The target is a bacterial DUF433 domain-containing protein, and the binder is a nanobody; residues in each are numbered sequentially along the chain shown.

Target sequence: MHNNKILYNGLKIERTDHPHIVRVSGVGGGEPIIMGTRIMVRTIIEQYQMGSSVEEILWDYPNLTSAQVHDALSYYHDHKAEMDAILAQATYEYWQPVILQLGTHHAKTVSQ

Starting nanobody sequence: QVQLQESGGGLVQPGGSLRLSCAASGRTFSTEFYSWFRQAPGKEREFVATAYDLYDVTFYADSVQGRFTVSRDNAKNTVYLQMNSLKPEDTAVYYCAIIRGRRGTVEEVYWGQGTQVTVSS

Folding the sequences together gives this model.
């Protein structure tokens, strides 16, 4: 990412204690994001906690570097209370409808 | 592999309480949903409750909200369903399930064999 003013519509970039992690009011609701992108830290954490490797995350987000992904993981551990609250809400919103549907006919299929 | 053993089912009067247990054996992961489903005679299996350990998240079906509580004991690798204010419509076989999600999809589901709960009026 070469032009953060265009990417963020000139909005103020708030630095964090992590070199690759910033906040921009109005981007991701002001959640921590990877600098130079609009990708939220919680998005990286969700993928990693659900079993994706860093390599798989880089495949899914090819504009990210390994340093950025590892910095997001490190940010999580340094800011665990904040991030856990964000992730709890995101987990509820995403997985509730998915899990509710497992009680229907096509949810009777059993994996090994 | 994961094997699930439900217990605690039985016959109870309306307004009564039961506590179901589901003990998991084998390899488990912290990023799994520990869930309860139920199937009443002549009906499709329906969702009841789930717990997600990593962020302390729980979901409940509308029909049981405020009456049922799902919880986990990580040391015993066991999930519980506390059922209060039981109604005849809660009569069903209750199934424990472990749901493994990855990359936003359900990758695997492990089911228990079920335990019968009967609420007689």
């Amino acid at each position: 990412m070469h032009n953060n003013k265009i990417l963020y519509n000139g909005l103020k970039i708030e630095r964090t204690d992590h070199p690759h992690i910033v906040r921009v009011s109005g981007v991701g609701g002001g959640e921590p994001i990877i600098m130079g992108t609009r990708i939220m830290v919680r998005t990286i954490i969700e993928q990693y906690q659900m079993g994706s490797s860093v390599e798989e995350i880089l495949w899914d987000y090819p504009n990210l570097t390994s340093a950025q992904v590892h910095d997001a993981l490190s940010y999580y551990h340094d800011h665990k209370a904040e991030m856990d609250a964000i992730l709890a809400q995101a987990t509820y919103e995403y997985w509730q409808p998915v899990i509710l549907q497992l009680g229907t006919h096509h949810a009777k299929t059993v994996s090994q | 592999q994961v094997q699930l053993q439900e217990s605690g089912g039985g016959l109870v009067q309306p307004g009564g309480s039961l506590r179901l247990s589901c003990a998991a054996s084998g390899r488990t992961f912290s990023t799994e949903f520990y869930s309860w489903f139920r199937q009443a005679p002549g009906k499709e299996r329906e969702f009841v409750a789930t717990a997600y350990d990593l962020y302390d998240v729980t979901f409940y079906a509308d029909s049981v909200q405020g009456r049922f509580t799902v919880s986990r004991d990580n040391a015993k690798n066991t999930v519980y369903l506390q059922m209060n204010s039981l109604k005849p419509e809660d009569t069903a076989v209750y199934y424990c399930a472990i749901i493994r999600g990855r990359r936003g999809t359900v990758e695997e589901v492990y089911w228990g064999q079920g335990t019968q709960v009967t609420v007689s009026s």

No laboratory measurements were used: the structures described here, and every effect on binding, are computational predictions.

Trial 1 made the mutation F59G in CDR2 of the starting nanobody, the first parent. It is predicted to destabilize the complex, so the parent was kept. In the parent, the binder's Phe59 lay against Tyr92, Gln96 and Ile99 of the target. Glycine has no side chain with which to replace that aromatic surface, and the model could not place the variant with confidence. The likely reason for the decline is the loss of hydrophobic contact, above all with the target's Tyr92 and Ile99.

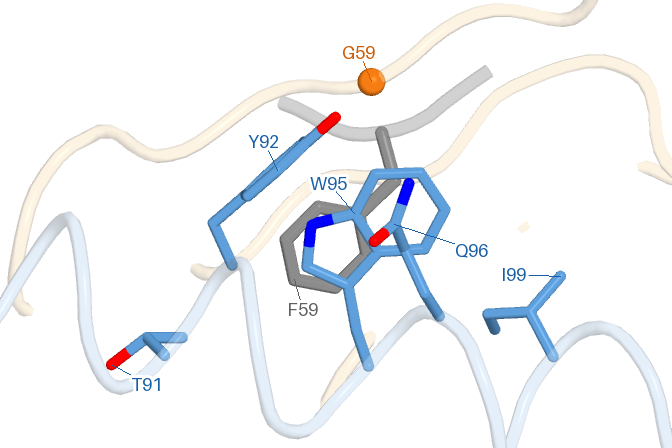
F59G, with the old binder side chain in gray, the new residue in orange, and the target's Thr91, Tyr92, Trp95, Gln96 and Ile99 in blue. In every panel, a dashed line is a polar contact in that particular model; the text follows the consensus of the predictions, so the two can differ.

Trial 2 returned to the parent and made T58K, next door in CDR2. Computed binding was essentially unchanged, and the mutation was not carried forward. The binder's Thr58 had made only marginal contact with the target's Tyr92, and Lys58 found no lasting partner of its own. Elsewhere, the binder's Phe59 gained contact with target Leu100, while its Arg103 lost a salt bridge with target Asp60. A side chain at the margin of the interface probably has little to lose, which would fit the flat result.

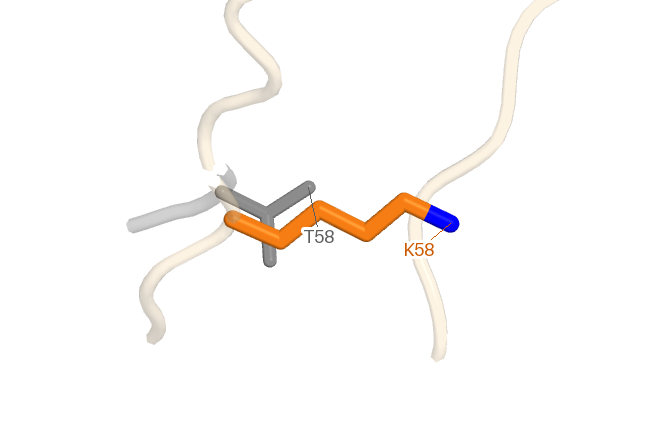
T58K in CDR2 of the binder, with no target residue close enough to be drawn.

Trial 3 made Y52S, also in CDR2. The variant is predicted to be far less likely to bind, and the parent stayed in place. The binder's Tyr52 had rested on Met50 and Thr91 of the target. Serine is small and polar, so it gives up most of that surface, and no confident placement of the variant emerged. Lost side-chain bulk is a reasonable explanation, though a tentative one, since the contacts of an uncertain pose cannot be read closely.

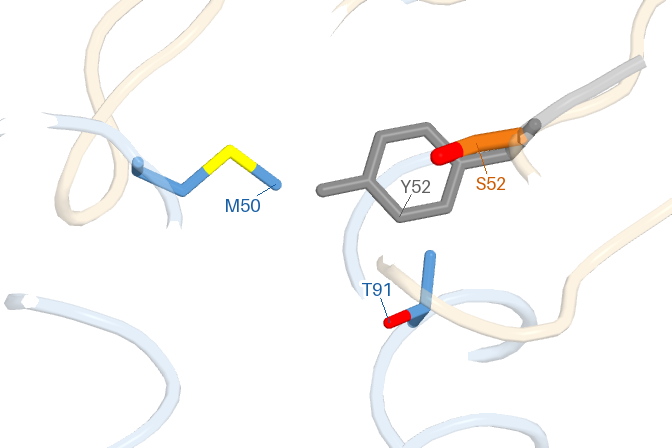
Y52S laid onto the earlier design's pose, with the target's Met50 and Thr91.

Trial 4 turned to CDR3 with R103D, a reversal of charge. In silico it performed about as well as the parent, which was retained. The binder's Arg103 had formed a salt bridge with target Asp60; Asp103, carrying the same charge as that partner, could not, and it settled on no other target residue. The binder's Thr31 picked up contact with target Met50. The even result suggests that the salt bridge to Asp60 was contributing little in this pose, as trial 2, where it was also lost, had hinted.

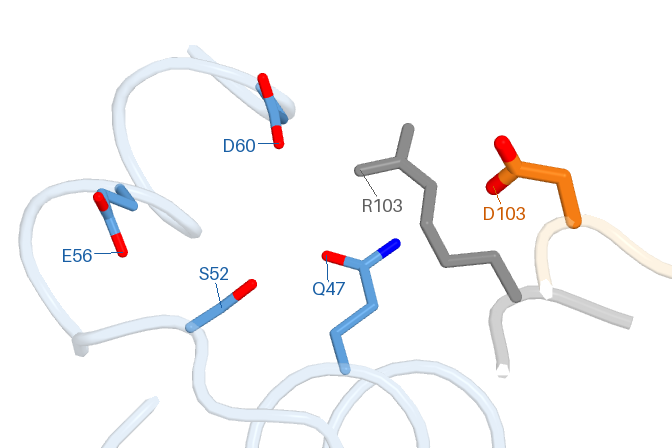
R103D in CDR3 of the binder, with the target's Gln47, Ser52, Glu56 and Asp60.

Trial 5 made I99G, near the start of CDR3. Computed binding went down sharply, and the parent was unchanged. The binder's Ile99 had packed against the target's own Ile99 and Leu102, a greasy side chain meeting two others. Glycine removes it entirely, and again the model found no pose it could trust. The inference is that this hydrophobic contact matters a good deal to the predicted complex.

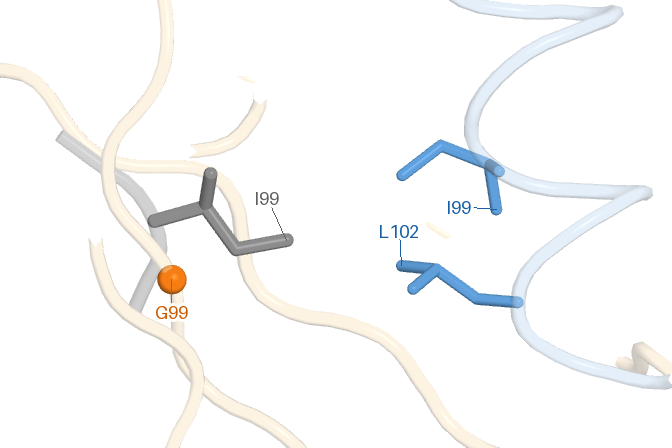
I99G in CDR3 of the binder, with the target's Ile99 and Leu102.

Trial 6 made Y110M, at the far end of CDR3. The model separated it hardly at all from the parent, which remained the reference. Neither the binder's Tyr110 nor Met110 held a stable contact with the target, although the neighboring Val109 of the binder gained contact with target Leu102. With no partner before or after, the side chain at 110 probably has little direct influence on binding.

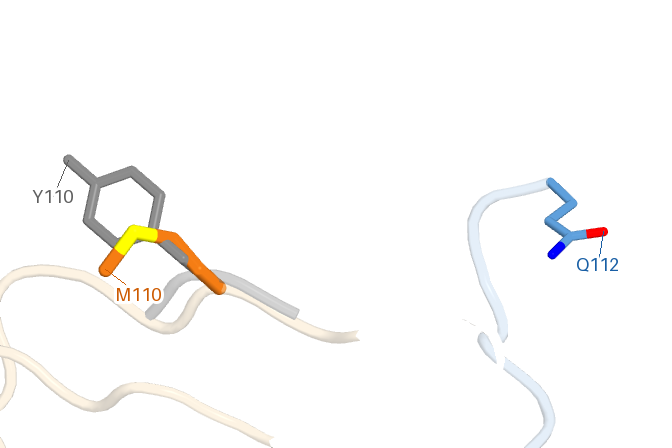
Y110M in CDR3 of the binder, with the target's Gln112.

Trial 7 came back to CDR2 with Y52E. This variant is predicted to stabilize the complex, and it became the new parent. The contacts of the binder's Tyr52 with target Met50 and Thr91 disappeared, and Glu52 held no lasting contact in their place. The changes lay elsewhere. The binder's Arg103 left target Asp60, formed a salt bridge with target Glu46 and hydrogen-bonded to target Tyr94; the binder's Thr31 now touched Met50. The backbone hydrogen bond from the binder's Gly104 to Tyr94 was lost. The new charge pairing may have helped, but the contacts do not show why glutamate succeeded where serine had failed, since both gave up the tyrosine's packing.

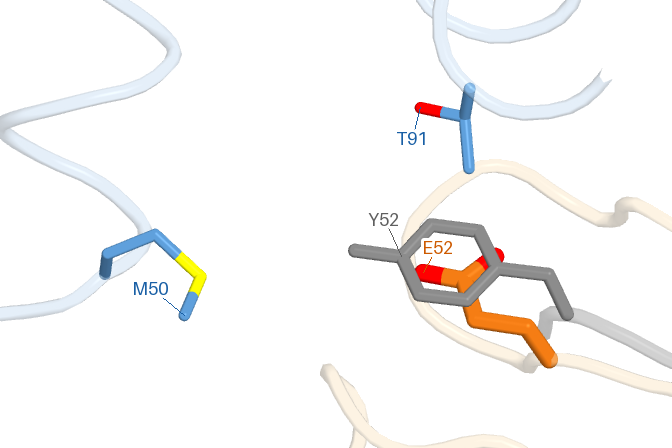
Y52E in CDR2 of the binder, with the target's Met50 and Thr91.

Trial 8 made L54F in CDR2 of this new parent. It is expected to hurt binding badly, so the parent with Glu52 was kept. Leu54 of the binder had packed against target Gln49, and Phe54 did the same. The recorded loss was at a distance: Arg103 of the binder no longer hydrogen-bonded to target Tyr94. Phenylalanine is larger than leucine, and that extra bulk may fit poorly here, but the contacts alone do not account for so large a drop.

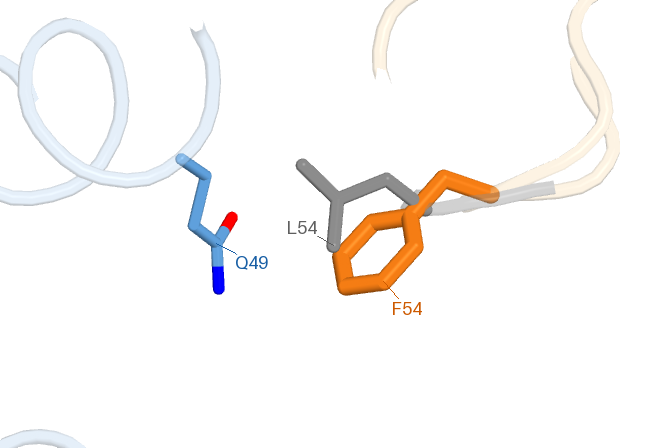
L54F in CDR2 of the binder, with the target's Gln49.

Trial 9 made G101S in CDR3. It underperformed the parent by a wide margin in silico and was set aside. The binder's Gly101 had only brushed target Met50 and Trp95, whereas Ser101 packed against Trp95. Other gains came with it: Glu52 of the binder touched target Thr91, and the backbone of Gly104 hydrogen-bonded to target Tyr94. Against these, the binder's Phe33 lost Thr91, and Arg103 lost both its salt bridge with Glu46 and its hydrogen bond to Tyr94. The likeliest cost is that lost charge pairing, brought about by a side chain where there had been none.

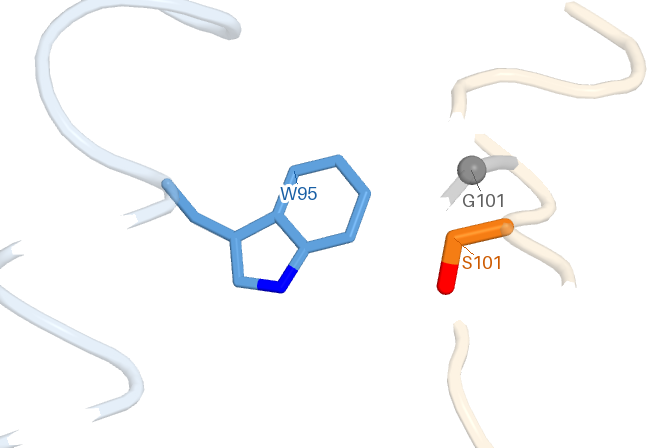
G101S in CDR3 of the binder, with the target's Trp95.

Trial 10 made R100F, one position earlier in CDR3. The model judged it much less likely to bind, and the parent stood. The binder's Arg100 had grazed target Trp95; Phe100 made no dependable contact at all. Meanwhile Arg103 of the binder lost its salt bridge with target Glu46, along with its hydrogen bond to and packing against target Tyr94. A large hydrophobic side chain without a hydrophobic partner is a poor exchange for a charged one at the interface edge, and this may be part of the reason.

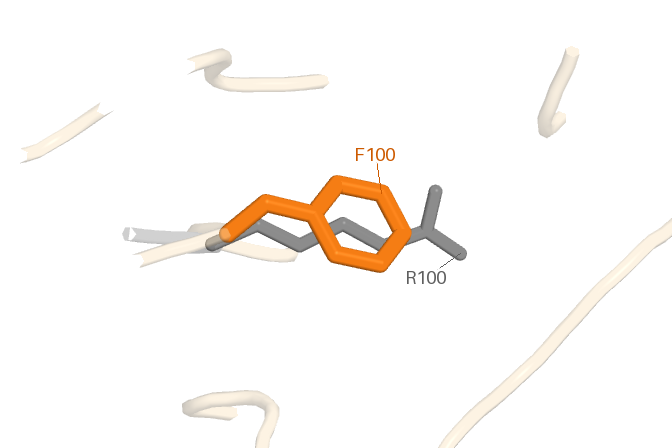
R100F in CDR3 of the binder, with no target residue close enough to be drawn.

Trial 11 made two CDR3 mutations together, T105I and V109L. The pair outperformed the parent in silico, and both were carried forward alongside Glu52. At 105, threonine and isoleucine alike made only slight contact with target Trp95. At 109, the parent's valine had a backbone hydrogen bond to target Ser111; Leu109 instead packed against target Leu102, with a backbone-to-backbone hydrogen bond to target Val110. The binder's Arg103 lost its hydrogen bond to Tyr94, evidently without spoiling the result. Leucine's larger hydrophobic surface suits Leu102, but the two mutations were not tested apart, so neither can be given the credit.

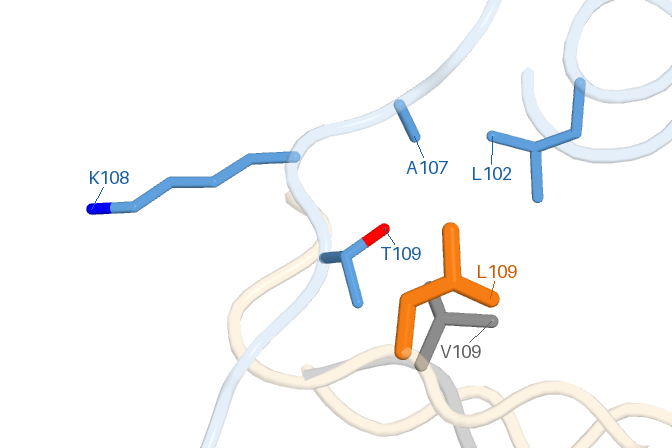
V109L in CDR3 of the binder, with the target's Leu102, Ala107, Lys108 and Thr109.

Trial 12 made R102F in CDR3. Computed binding went up, and the mutation joined Glu52, Ile105 and Leu109 in the new parent. In the preceding parent, Arg102 of the binder had packed against target Met50. Phe102 kept that contact and added Glu46 and Gln47 of the target. An aromatic ring is a natural neighbor for methionine, and exchanging a charged side chain for a hydrophobic one probably improved the packing here.

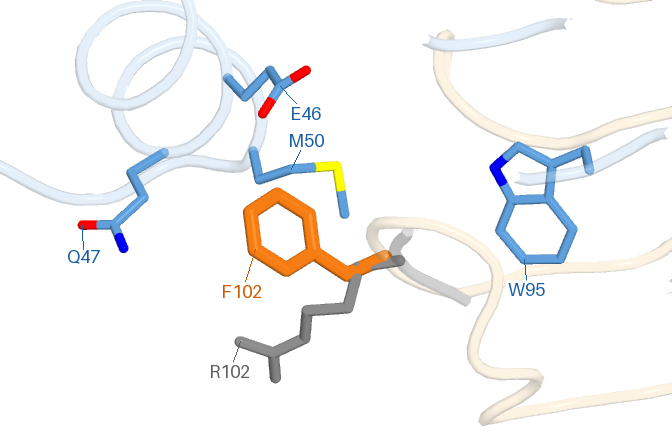
R102F in CDR3 of the binder, with the target's Glu46, Gln47, Met50 and Trp95.

Trial 13 combined F59Y in CDR2 with L109I in CDR3. Together they are predicted to weaken binding, and neither was kept. Tyr59 of the binder still packed against target Tyr92 and Gln96, and its side chain gained a hydrogen bond to the backbone of Gln96, but contact with target Ile99 was lost. Ile109 packed against target Leu102 much as Leu109 had. Farther off, the binder's Arg45 lost target Gly103 and its Tyr55 lost target Thr91. Tyrosine's added polarity may suit the surroundings of Ile99 less well than phenylalanine does, though the share of each mutation is unknown.

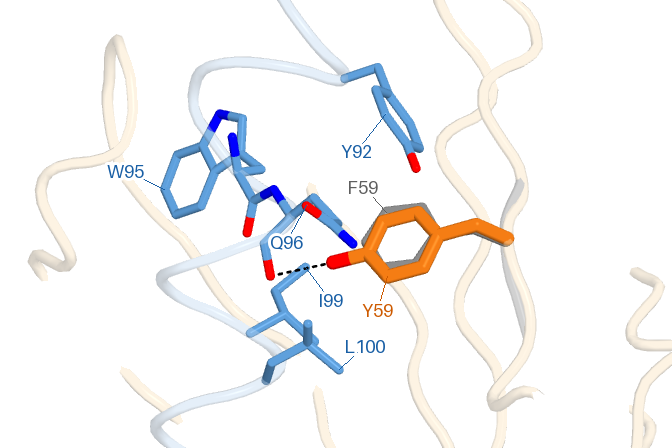
F59Y in CDR2 of the binder, with the target's Tyr92, Trp95, Gln96, Ile99 and Leu100.

Trial 14 paired R100P with G101D in CDR3. The computed complex was far weaker, and the parent was retained. Pro100 of the binder touched target Trp95 as lightly as Arg100 had, while Asp101 packed against that tryptophan. At the same time the binder's Phe102 lost Glu46 and Gln47 of the target, and its Thr31 lost Met50. The loss of Phe102's contacts probably contributed. The pair does not reveal which mutation did the harm, although a side chain at 101 had also accompanied a steep decline in trial 9.

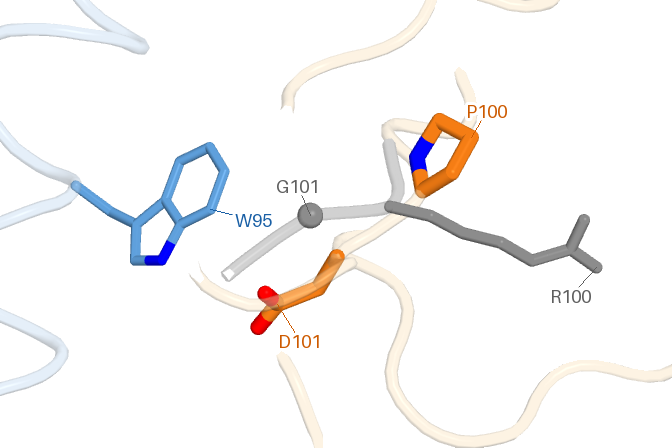
R100P and G101D in CDR3 of the binder, with the target's Trp95.

Trial 15 made T50L, at the start of CDR2. The variant is less likely to bind, by the model, and the parent was unchanged. Thr50 of the binder had packed against target Ile99; Leu50, though more hydrophobic, only skimmed Ile99 and Leu102. The binder's Phe59 and Val106 both gained contact with target Trp95, but Phe33 lost Ile99, Phe47 lost Leu100 and Tyr55 lost Thr91. Leucine's greater size may have disturbed these neighbors, costing more than its own hydrophobic surface returned.

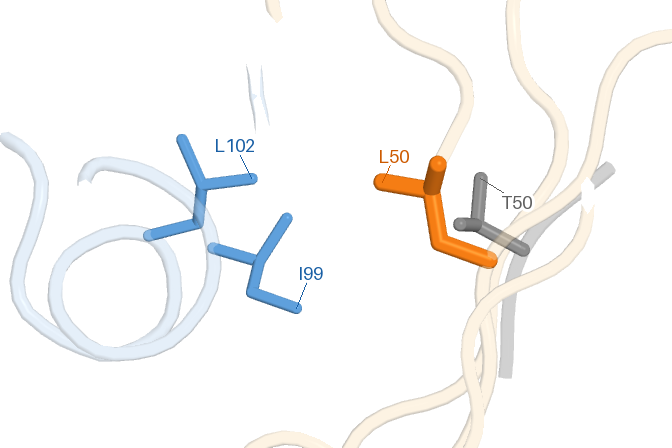
T50L in CDR2 of the binder, with the target's Ile99 and Leu102.

Trial 16 made R103M and G104H together in CDR3. The double variant is predicted to destabilize the complex severely, and it was not adopted. In the parent, the side chain of Arg103 hydrogen-bonded to the backbone of target Thr43, formed a salt bridge with Glu46 and packed against Tyr94. Met103 kept no stable contact. His104 packed against Tyr94 and hydrogen-bonded to it through its backbone, where Gly104 had made only light contact with Tyr94, Trp95 and Val98. The binder's Val106 gained Trp95, while its Ile99 lost that residue and its Phe102 lost Glu46 and Gln47. Methionine has no charge to pair with Glu46, a probable cost, but the effects of the two mutations cannot be separated.

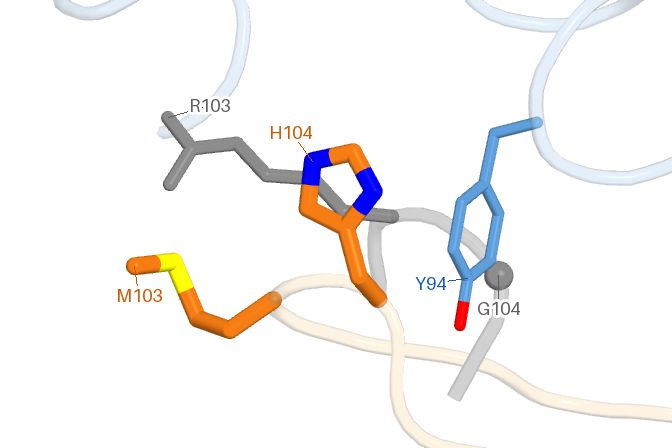
R103M and G104H, with the old binder laid onto the new pose and the target's Tyr94 shown.

Trial 17 made R100Q in CDR3. There was no meaningful change in predicted binding, and the parent kept its arginine. Gln100 touched target Trp95 as slightly as Arg100 had, and the binder's Val106 gained contact with the same tryptophan. Glutamine is polar but uncharged, so the positive charge at 100 is probably not essential.

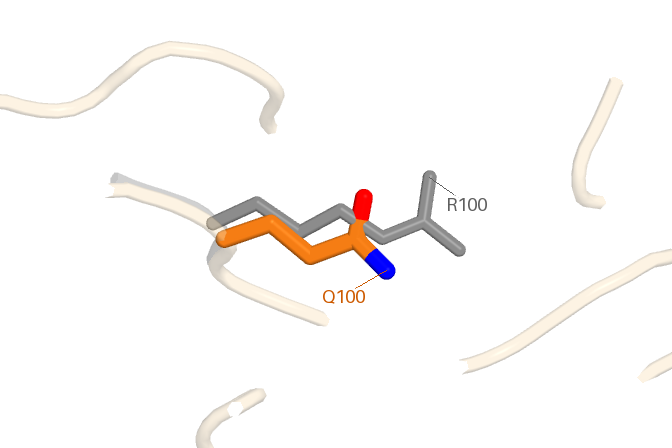
R100Q in CDR3 of the binder, with no target residue close enough to be drawn.

Trial 18 made F33K in CDR1. The model rated it level with the parent, which was kept. Phe33 of the binder had packed against Thr91, Trp95 and Ile99 of the target; Lys33 held on to Trp95 and Ile99 but lost Thr91. The binder's Leu109 gained target Val110, while Arg45 lost Gly103 and Tyr55 lost both its hydrogen bond to and its packing against Gln49. Lysine's long hydrocarbon chain can still cover hydrophobic surface, which may be why so marked a change in chemistry made so little difference.

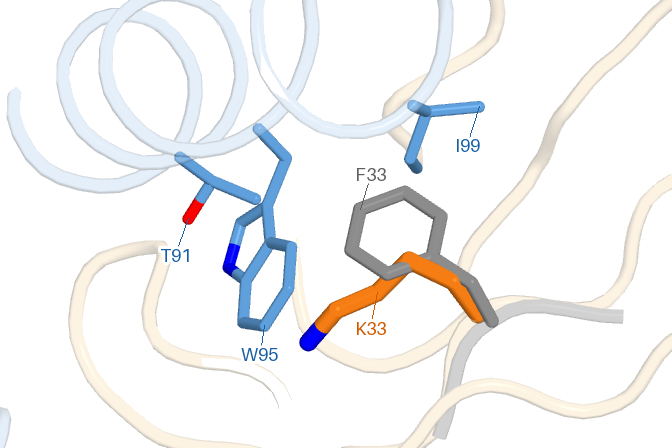
F33K in CDR1 of the binder, with the target's Thr91, Trp95 and Ile99.

Trial 19 made G104Y in CDR3. It is expected to harm binding greatly, and the parent was left as it was. Tyr104 gained much on paper: hydrogen bonds to Arg42 and Glu46 of the target, and packing against Tyr94 and Trp95. Yet the binder's Arg103 exchanged its hydrogen bond to the backbone of Thr43 for one to Tyr61, Ile99 lost Trp95, and Arg45 lost Gly103. A bulky side chain in place of glycine probably upset neighbors that were already well placed.

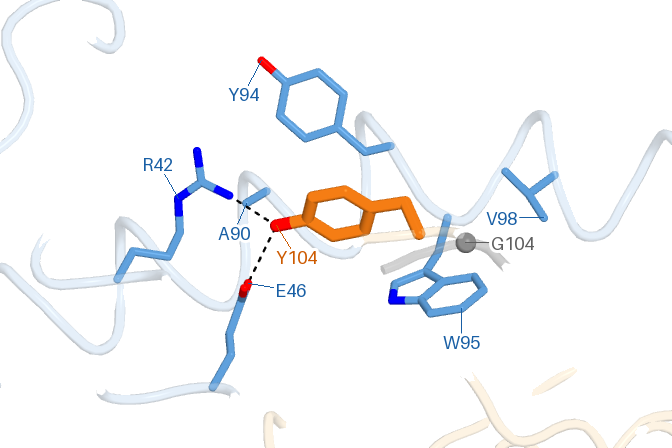
G104Y in CDR3 of the binder, with the target's Arg42, Glu46, Ala90, Tyr94, Trp95 and Val98.

The best design overall was the parent established in trial 12, which carries Y52E, R102F, T105I and V109L. It is predicted to bind far better than the starting nanobody.

Final nanobody sequence: QVQLQESGGGLVQPGGSLRLSCAASGRTFSTEFYSWFRQAPGKEREFVATAEDLYDVTFYADSVQGRFTVSRDNAKNTVYLQMNSLKPEDTAVYYCAIIRGFRGIVEELYWGQGTQVTVSS

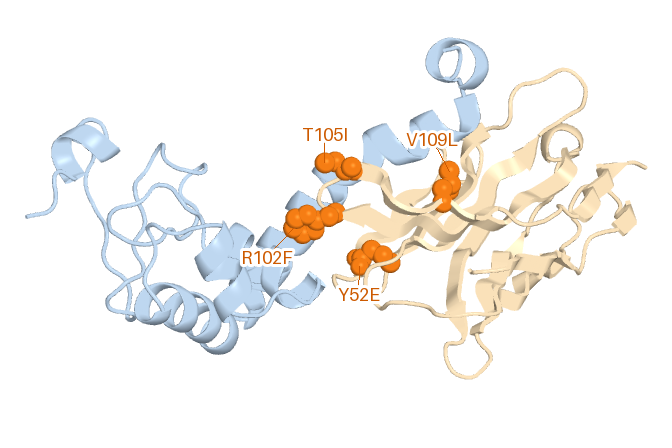
The whole final complex, with the target in pale blue, the binder in pale orange, and the side chains that differ from the start as orange spheres.

What the predictions favor, first of all, is a hydrophobic binder surface against the target's Trp95, Ile99, Leu100 and Leu102. Ile99 of the binder is central to it: removing its side chain was very costly. Position 59 favors an aromatic residue, with phenylalanine the safest choice; glycine was worse, and tyrosine was worse in company with L109I. At 50, the modest threonine is preferred to leucine. Position 33 is more forgiving, accepting phenylalanine or lysine. Phe37 and Phe47, in the framework, also pack here but were never varied. Leucine at 109 belongs to a favorable pair and meets Leu102, though its own contribution remains unproven.

The second region surrounds the target's Glu46, Met50 and Tyr94. Phenylalanine at 102 is favored over arginine, packing against Met50 and its neighbors. Arginine at 103 looks well matched to Glu46, and several poor variants lost that salt bridge. The evidence is indirect, however: R103D was neutral when the arginine still faced Asp60, and R103M was tested only together with G104H. At 52, glutamate is favored over tyrosine and serine is strongly disfavored, for reasons the contacts leave open.

The predictions also advise keeping glycine at 101 and 104. Every side chain tried at either position came with a large loss, even when it made new contacts, although two of those variants carried a second mutation. At 54, leucine is preferred to the bulkier phenylalanine. At 100, arginine or glutamine is acceptable, phenylalanine is not, and proline is doubtful because it was tested only beside G101D. Positions 58 and 110 offered little to gain in the changes tried. The broader lesson is to fill the hydrophobic patch, place a positive charge near Glu46, and avoid adding bulk where CDR3 is already close to the target: a new contact is worth little, by these predictions, if it disturbs better ones nearby.